# Designing a nanobody against the phosphocarrier protein HPr

The target is bacterial HPr, a small protein that relays phosphate in the sugar-uptake phosphotransferase system. The binder is a nanobody, a single antibody domain that grips its target mainly through three loops, CDR1, CDR2 and CDR3. Residues are numbered sequentially along each chain.

Target sequence: MRCVDLRIVNKLGLHARASSKFIQVARQFRCNIEIGVRDGELVDAKGILNLLTLAAGKGTVLTLRVNGEDEEDALEALKSIIADRFGEAE

Starting nanobody: QVQLQESGGGLVQAGGSLRLSCAVSGSISDDALLGWYRQAPGKQREFVASIFSSGQEYYRDSVKGRFTISRDNAKNTVYLQMNSLKPEDTAVYYCNAVPDPDIALGIFKTYWGQGTQVTVSS

In silico complex, binder last:
Amino acid sequence: MRCVDLRIVNKLGLHARASSKFIQVARQFRCNIEIGVRDGELVDAKGILNLLTLAAGKGTVLTLRVNGEDEEDALEALKSIIADRFGEAE
Amino acid sequence: QVQLQESGGGLVQAGGSLRLSCAVSGSISDDALLGWYRQAPGKQREFVASIFSSGQEYYRDSVKGRFTISRDNAKNTVYLQMNSLKPEDTAVYYCNAVPDPDIALGIFKTYWGQGTQVTVSS
């Protein structure tokens, strides 16, 4: 099991399109993936409504918890898409 | 029903190159995230690379700089160009597809191919 904190860096944050991309990456992996605002409740990161409900804006720190056989690969992929601003220019 | 069929595997000497192809048939949106996994004998299946329809790519660290993923949306095909192959790259390579959730209202599936063998000899 791995648990890390990650900062949202894209201008629009976890809006609908960014959340869809996050989910597509998360669903490539078999492990359990959970996400939430730091110190908040963790929810299943493979559910689109869960991510939209977070309403995480730029600068928000999220906790990402991964647990399963492919957890290291999942963690690296999800860190990468967040760091890459979900492919957004800003 | 969606089907994924890999091809292009084979036997190659260390340092050589192979190009894998995965044809996606059936009703899947162009927005699907396409990817490659591999499984060596006695080991767990591991992520290799993935690509969005926009062209945004992700790689496991051990293949960065050696492998390149690409896709041809007109042919509905994803490719893995594997260069500088090493014996530790020997595995069955699987193609994977994850549909865009905005298009898959009510139905949400991940699709896998049957795999293609890659063997790298020293």

Every structure and every outcome here is computed, not measured, and may be mistaken.

In the starting model, the nanobody lies across two helical stretches of HPr. Binder Phe52, in CDR2, rests against target Lys21, Gln24, Val25 and Ile81. Nearby, binder Leu33 covers Gln24, Val25 and Gln28, and binder Tyr58 touches Ser80 and Ile81. In CDR3, binder Val98 and Phe108 make backbone hydrogen bonds to target Gln24 and Arg27. At the edge, binder Arg60 forms a salt bridge with target Asp73. This design is the first parent; each variant below is compared with the parent of its moment.

## 1. Gly35Ser + Ser50Thr + Phe52Gln

Problem: Can the centre of the interface become more polar? In the parent, Phe52 covers target Lys21, Gln24, Val25 and Ile81, Ser50 hydrogen-bonds to Gln28, and Gly35 only grazes Gln28. The three replacements arrive together.

Solution: Predicted affinity falls sharply, and the parent stays. The model finds no reliable placement for the variant, so there are no new contacts to read. Exchanging a nonpolar aromatic ring for a polar amide at 52 may contribute, but the three effects cannot be separated.

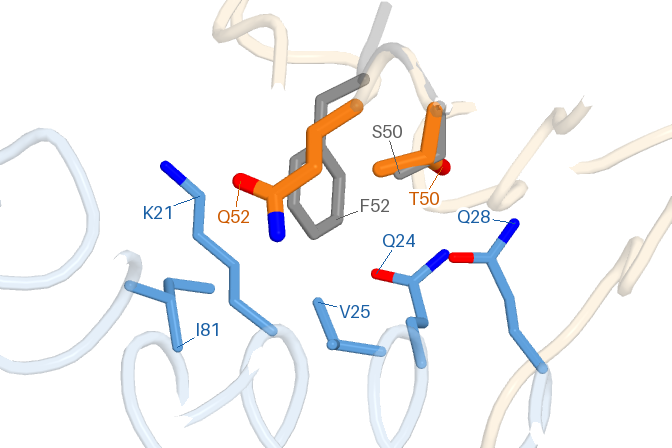
Close-up of Phe52Gln and Ser50Thr near target Lys21, Gln24, Val25, Gln28 and Ile81, with the old side chains gray, the new ones orange and the target's residues blue. Throughout, dashed lines are the polar contacts of just the one model drawn; the description keeps to bonds found in a majority of the models.

## 2. Phe52Val

Problem: Would a smaller nonpolar side chain serve at position 52? The replacement is made alone, where Phe52 lies against target Lys21, Gln24, Val25 and Ile81.

Solution: The variant is predicted to bind far more weakly, and the parent is kept. Again no trustworthy pose emerges. Valine is nonpolar but much smaller than phenylalanine, so it probably covers too little of this surface.

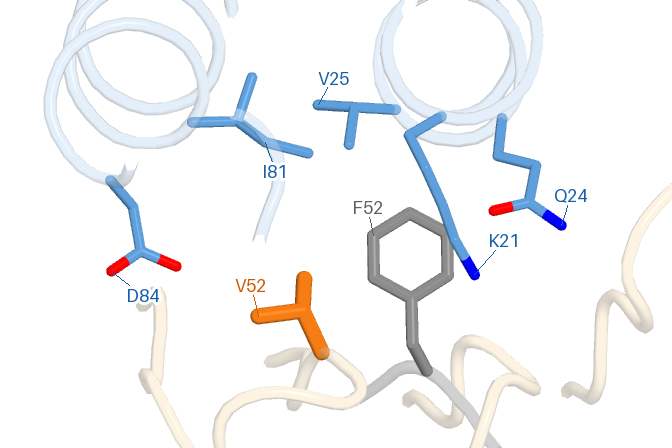
Close-up of Phe52Val near target Lys21, Gln24, Val25, Ile81 and Asp84.

## 3. Val98Ile

Problem: What does a slightly longer side chain do in CDR3? Val98 touches target Gln24 and also hydrogen-bonds to it through its backbone.

Solution: This variant is expected to be a much stronger binder, and it becomes the parent. Ile98 keeps both contacts with Gln24 and adds one with target Gln28. Elsewhere, binder Gln44 now hydrogen-bonds to target Arg30, while the backbone bond from binder Phe108 to Arg27 disappears. The extra nonpolar bulk of isoleucine likely helps it cover more of the helix.

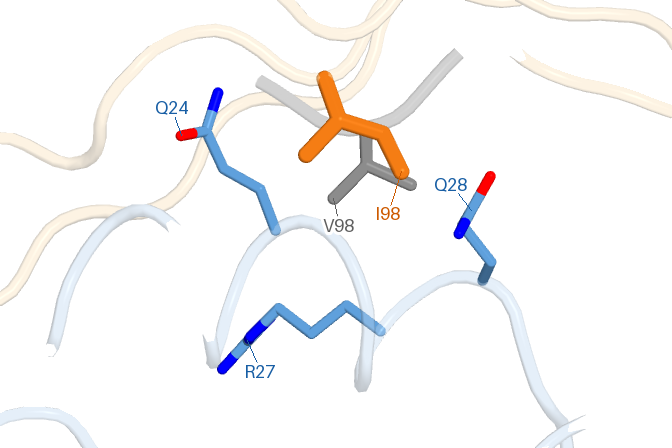
Close-up of Val98Ile near target Gln24, Arg27 and Gln28.

## 4. Phe52Leu

Problem: Can leucine, nonpolar and larger than valine, stand in for Phe52? In the new parent, the ring covers target Lys21, Gln24 and Val25.

Solution: A large predicted loss follows, so the parent with Ile98 remains. Leu52 makes only slight contact with target Gln24 and Ile81, and the contacts with Lys21 and Val25 are gone. Leucine lacks the broad, flat face of an aromatic ring, which may be what this site uses.

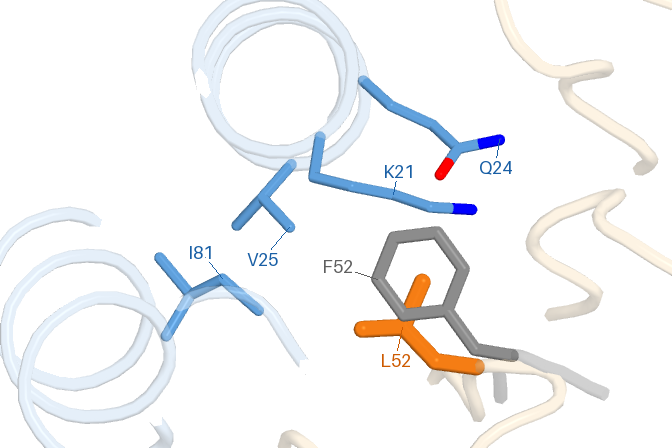
Close-up of Phe52Leu near target Lys21, Gln24, Val25 and Ile81.

## 5. Ile98Leu

Problem: Does position 98 need isoleucine in particular, or just its bulk? Ile98 touches target Gln24 and Gln28, with a backbone hydrogen bond to Gln24.

Solution: Predicted affinity drops steeply, and Ile98 stays in the parent. Leu98 retains the backbone bond and the contact with Gln24 but loses Gln28. The two side chains are equal in size and differ in branching, so shape probably matters here as well as bulk.

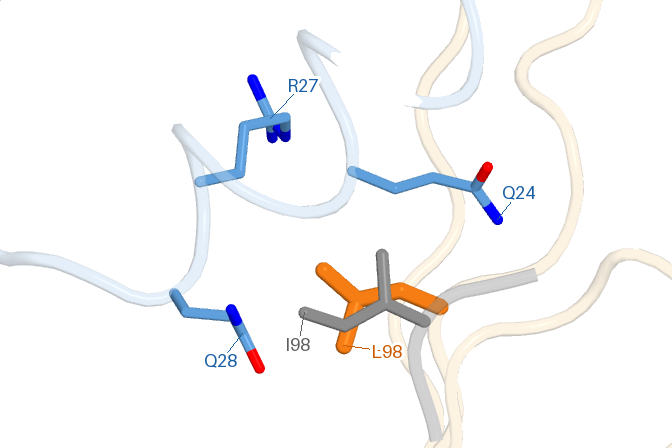
Close-up of Ile98Leu near target Gln24, Arg27 and Gln28.

## 6. Asp100Asn + Pro101Leu

Problem: How much do the charge at 100 and the proline at 101 matter? Asp100 hydrogen-bonds to target Ser20, and Pro101 rests against the same serine.

Solution: The variant is predicted to bind about as tightly as the parent, which is retained. Asn100 preserves the hydrogen bond to Ser20, and Leu101 makes a backbone hydrogen bond to it. Binder Thr110 gains a hydrogen bond to target Arg27, while Ile98 loses Gln28 and binder Ile103 loses target Ile48. These gains and losses may roughly cancel.

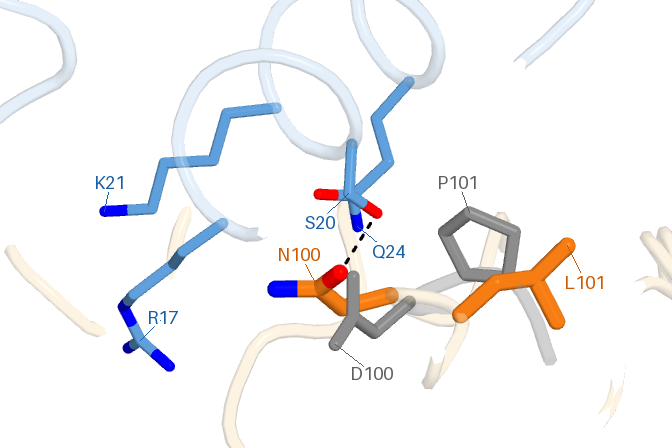
Close-up of Asp100Asn and Pro101Leu near target Arg17, Ser20, Lys21 and Gln24.

## 7. Phe52Tyr + Ile98Val + Phe108Trp

Problem: Can two aromatic residues be exchanged for other aromatics while 98 returns to valine? Phe52 covers target Lys21, Gln24 and Val25; Ile98 touches Gln24 and Gln28; Phe108 sits against Ile23, Arg27 and Ile48.

Solution: It is expected to be a far weaker binder, and the parent is unchanged. No dependable pose is found. Returning to Val98 gives up the side chain that brought a large predicted gain earlier, but how the loss divides among the three is unknown.

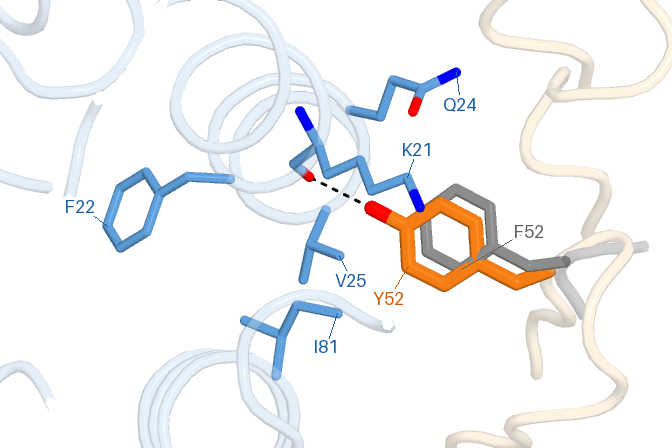
Close-up of Phe52Tyr near target Lys21, Phe22, Gln24, Val25 and Ile81.

## 8. Asp31Tyr + Ser50Gln + Pro99Ile

Problem: Do larger side chains fit at three places around the rim and centre? Asp31 forms a salt bridge with target Arg17 and a backbone hydrogen bond to Gln24. Ser50 hydrogen-bonds to Gln28, and Pro99 lightly meets Gln24.

Solution: Predicted affinity falls by a large margin; the parent carries on. The model cannot place this variant with confidence. Tyrosine has no negative charge to pair with Arg17, a plausible part of the loss, though no single replacement can be blamed.

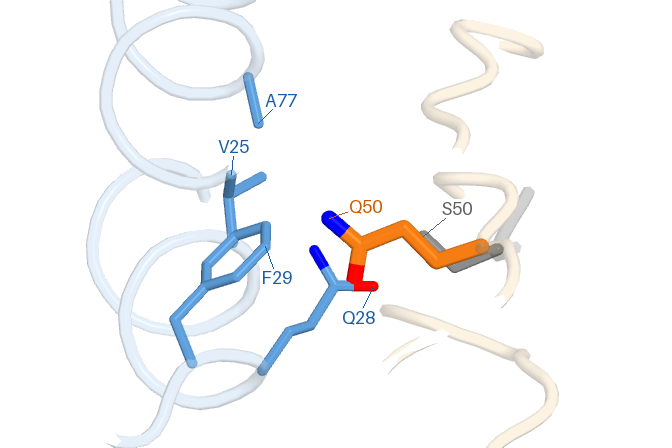
Close-up of Ser50Gln near target Val25, Gln28, Phe29 and Ala77.

## 9. Phe52His

Problem: Is an aromatic ring enough at position 52 if it is smaller and more polar? Phe52 still covers target Lys21, Gln24 and Val25.

Solution: No, according to the prediction: the loss is large, and Phe52 stays. The pose is again unreliable. Histidine is aromatic but smaller and polar, which suggests that the site favors a ring that is also large and nonpolar.

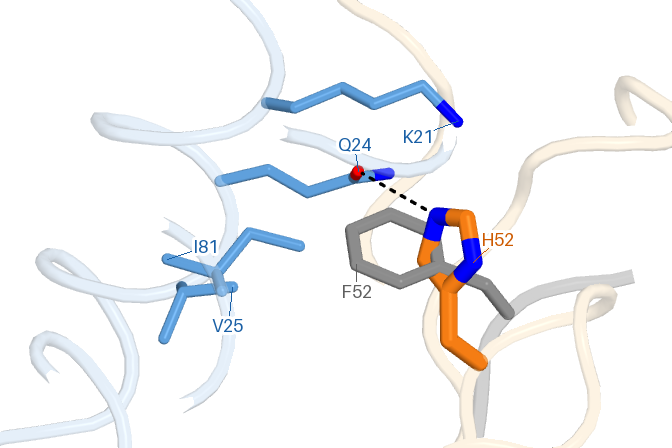
Close-up of Phe52His near target Lys21, Gln24, Val25 and Ile81.

## 10. Phe52Leu + Tyr59Gly

Problem: Does leucine at 52 fare differently when its neighbour Tyr59 becomes glycine? Phe52 has its usual contacts, whereas Tyr59 has no lasting contact with the target.

Solution: The pair is predicted to bind much more weakly, and the parent holds. Leu52 only brushes target Lys21 and Ile81. Binder Asp100 trades its hydrogen bond to Ser20 for a salt bridge with Lys21, and Asp31 gains a backbone hydrogen bond to Lys21. These do not appear to make up for the missing ring; Leu52 alone also brought a large loss, and Gly59's share is unclear.

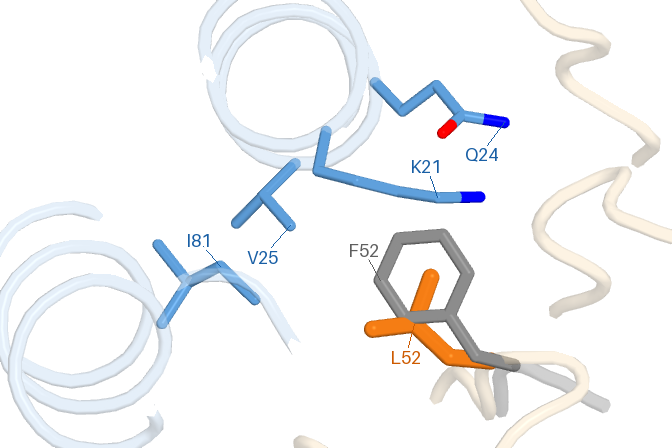
Close-up of Phe52Leu near target Lys21, Gln24, Val25 and Ile81.

## 11. Leu33Met + Phe108Trp

Problem: Can two nonpolar contacts be rebuilt with different nonpolar side chains? Leu33 covers target Gln24, Val25 and Gln28, and Phe108 lies against Ile23, Arg27 and Ile48.

Solution: A steep predicted loss leaves the parent in place. No convincing pose results. Both replacements stay largely nonpolar, so polarity alone offers little explanation; a poorer fit is possible, but the contacts do not show which residue is responsible.

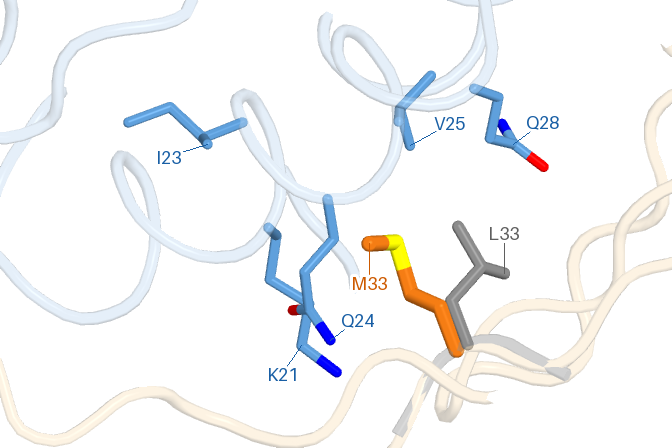
Close-up of Leu33Met near target Lys21, Ile23, Gln24, Val25 and Gln28.

## 12. Asp100Glu + Thr110Asp

Problem: What happens when one acid is lengthened and another is added in CDR3? Asp100 hydrogen-bonds to target Ser20, while Thr110 has no steady contact.

Solution: The variant is predicted to bind more tightly and becomes the parent. Asp110 forms a salt bridge with target Arg27. Glu100 has only light contact with Arg17, Ser20 and Gln24, and binder Arg60 loses its salt bridge with Asp73. The new pairing of opposite charges at Arg27 is a likely source of the gain, though the two replacements came together.

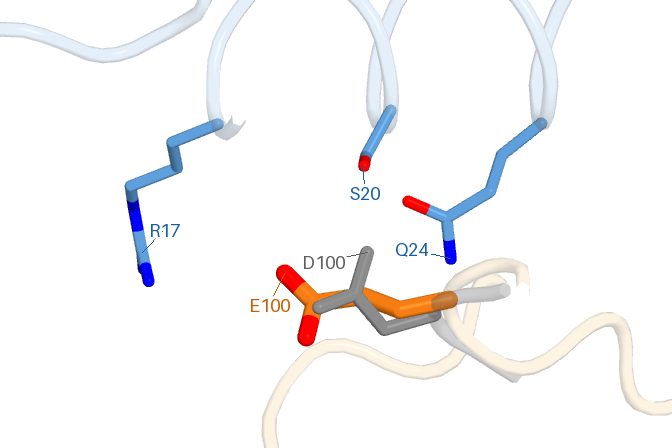
Close-up of Asp100Glu near target Arg17, Ser20 and Gln24.

## 13. Ala32Phe + Leu33Phe + Phe52Val

Problem: Can aromatic rings in CDR1 replace the one in CDR2? Ala32 just reaches target Gln24, Leu33 covers Gln24, Val25 and Gln28, and Phe52 covers Lys21, Gln24 and Val25.

Solution: Predicted affinity collapses, and the parent from the previous variant remains. No pose can be trusted. Val52 alone was also predicted to be much worse, so rings at 32 and 33 do not seem to compensate for it; their own effects stay hidden.

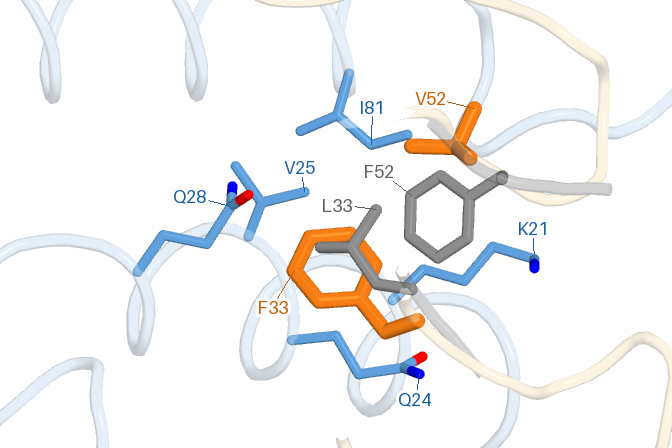
Close-up of Leu33Phe and Phe52Val near target Lys21, Gln24, Val25, Gln28 and Ile81.

## 14. Gln56Lys + Tyr58Phe + Pro99Gln

Problem: Can the rim of CDR2 gain a charge while its neighbour loses a hydroxyl? Gln56 hydrogen-bonds to target Ser80 and touches Asp84. Tyr58 covers Val25, Ala77 and Ile81, and Pro99 lightly meets Gln24.

Solution: A predicted gain makes this the new parent. Lys56 keeps the hydrogen bond to Ser80 and touches both Ser80 and Asp84; Phe58 and Gln99 keep the contacts of their predecessors. Binder Tyr37 loses its hydrogen bond to the backbone of Gln28. Lysine's positive charge suits the neighbourhood of Asp84, a possible reason, but the credit cannot be divided.

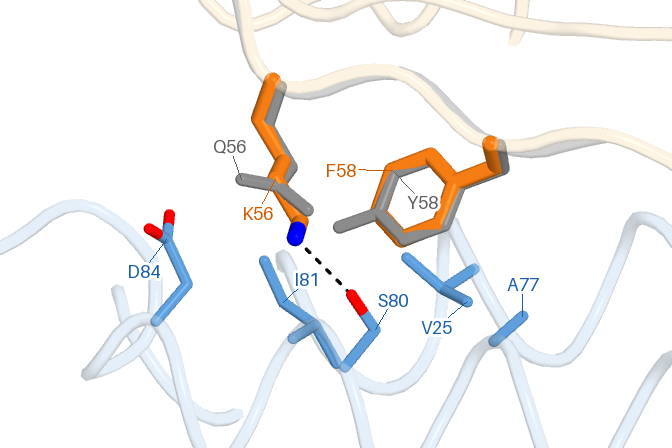
Close-up of Tyr58Phe and Gln56Lys near target Val25, Ala77, Ser80, Ile81 and Asp84.

## 15. Asp110Ala

Problem: How much does the parent depend on the acid at 110? Asp110 forms a salt bridge with target Arg27, and here it alone is replaced.

Solution: The variant is expected to be a far weaker binder, so Asp110 stays. The model no longer gives a dependable pose. Alanine has no charge to offer Arg27, and losing that salt bridge is the likeliest reason.

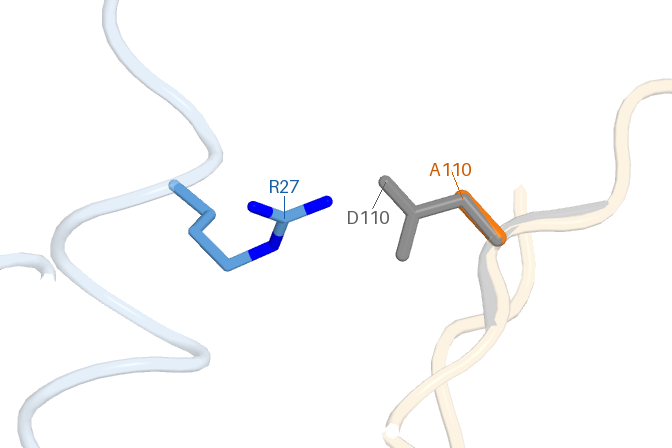
Close-up of Asp110Ala near target Arg27.

## 16. Phe108Glu

Problem: Could a second acid near Arg27 replace a nonpolar ring? Phe108 lies against target Ile23 and Arg27.

Solution: Predicted affinity is essentially unchanged, and the parent keeps Phe108. Glu108 still touches Arg27 but gives up Ile23, which binder Pro101 now contacts. Glutamate's negative charge suits Arg27 and may offset the lost nonpolar contact.

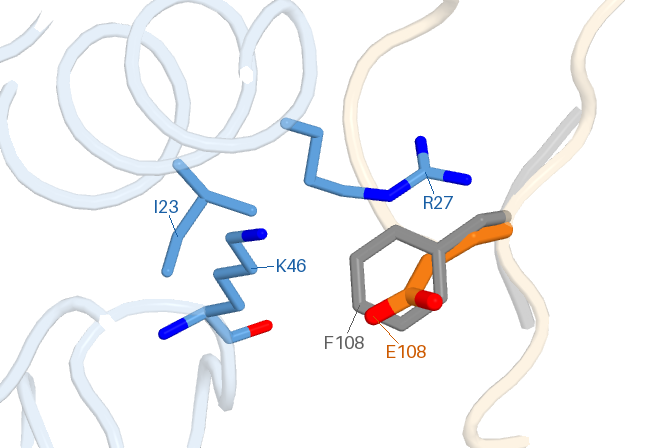
Close-up of Phe108Glu near target Ile23, Arg27 and Lys46.

## The final design

The best design is the parent from variant 14. It carries Val98Ile, Asp100Glu, Thr110Asp, Gln56Lys, Tyr58Phe and Pro99Gln, and is predicted to bind far more tightly than the starting nanobody.

Final nanobody: QVQLQESGGGLVQAGGSLRLSCAVSGSISDDALLGWYRQAPGKQREFVASIFSSGKEFYRDSVKGRFTISRDNAKNTVYLQMNSLKPEDTAVYYCNAIQEPDIALGIFKDYWGQGTQVTVSS

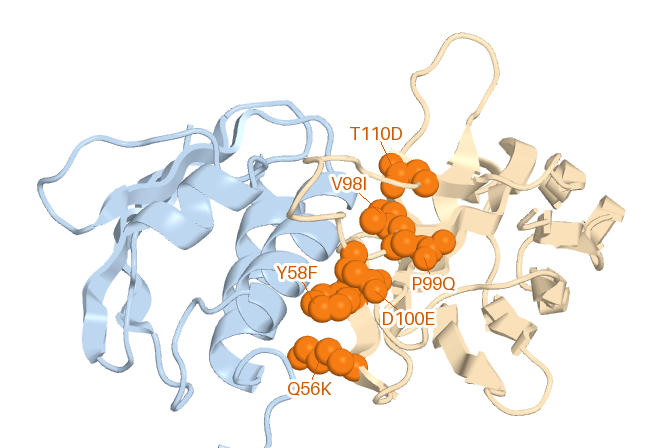
The whole final complex, with the target pale blue, the binder pale orange and the side chains that differ from the start shown as orange spheres.

## What this target wants from a binder

The predictions favor a large, nonpolar aromatic residue at binder position 52, against target Lys21, Gln24 and Val25. Valine, leucine and histidine each fail there alone; glutamine and tyrosine fail only in company, so their verdict is less certain. At 98, isoleucine is favored over valine and leucine, touching Gln24 and Gln28.

Near target Arg27, an acid at 110 looks valuable, and alanine there should be avoided. Position 108 seems to tolerate either phenylalanine or glutamate, while tryptophan appears only in failed combinations. Lysine at 56, beside Ser80 and Asp84, and phenylalanine at 58, over Val25, Ala77 and Ile81, belong to a favorable set, though neither is proven alone.

Leu33, Ser50 and Asp31 are sensibly left alone: they make contacts in the final model, and every variant that changes them is predicted to be much worse, always with other replacements present. Positions 100 and 101 look more forgiving, since asparagine and leucine together change little. Overall, the predictions favor keeping the nonpolar centre intact and placing charges at the rim, where the target offers an opposite one.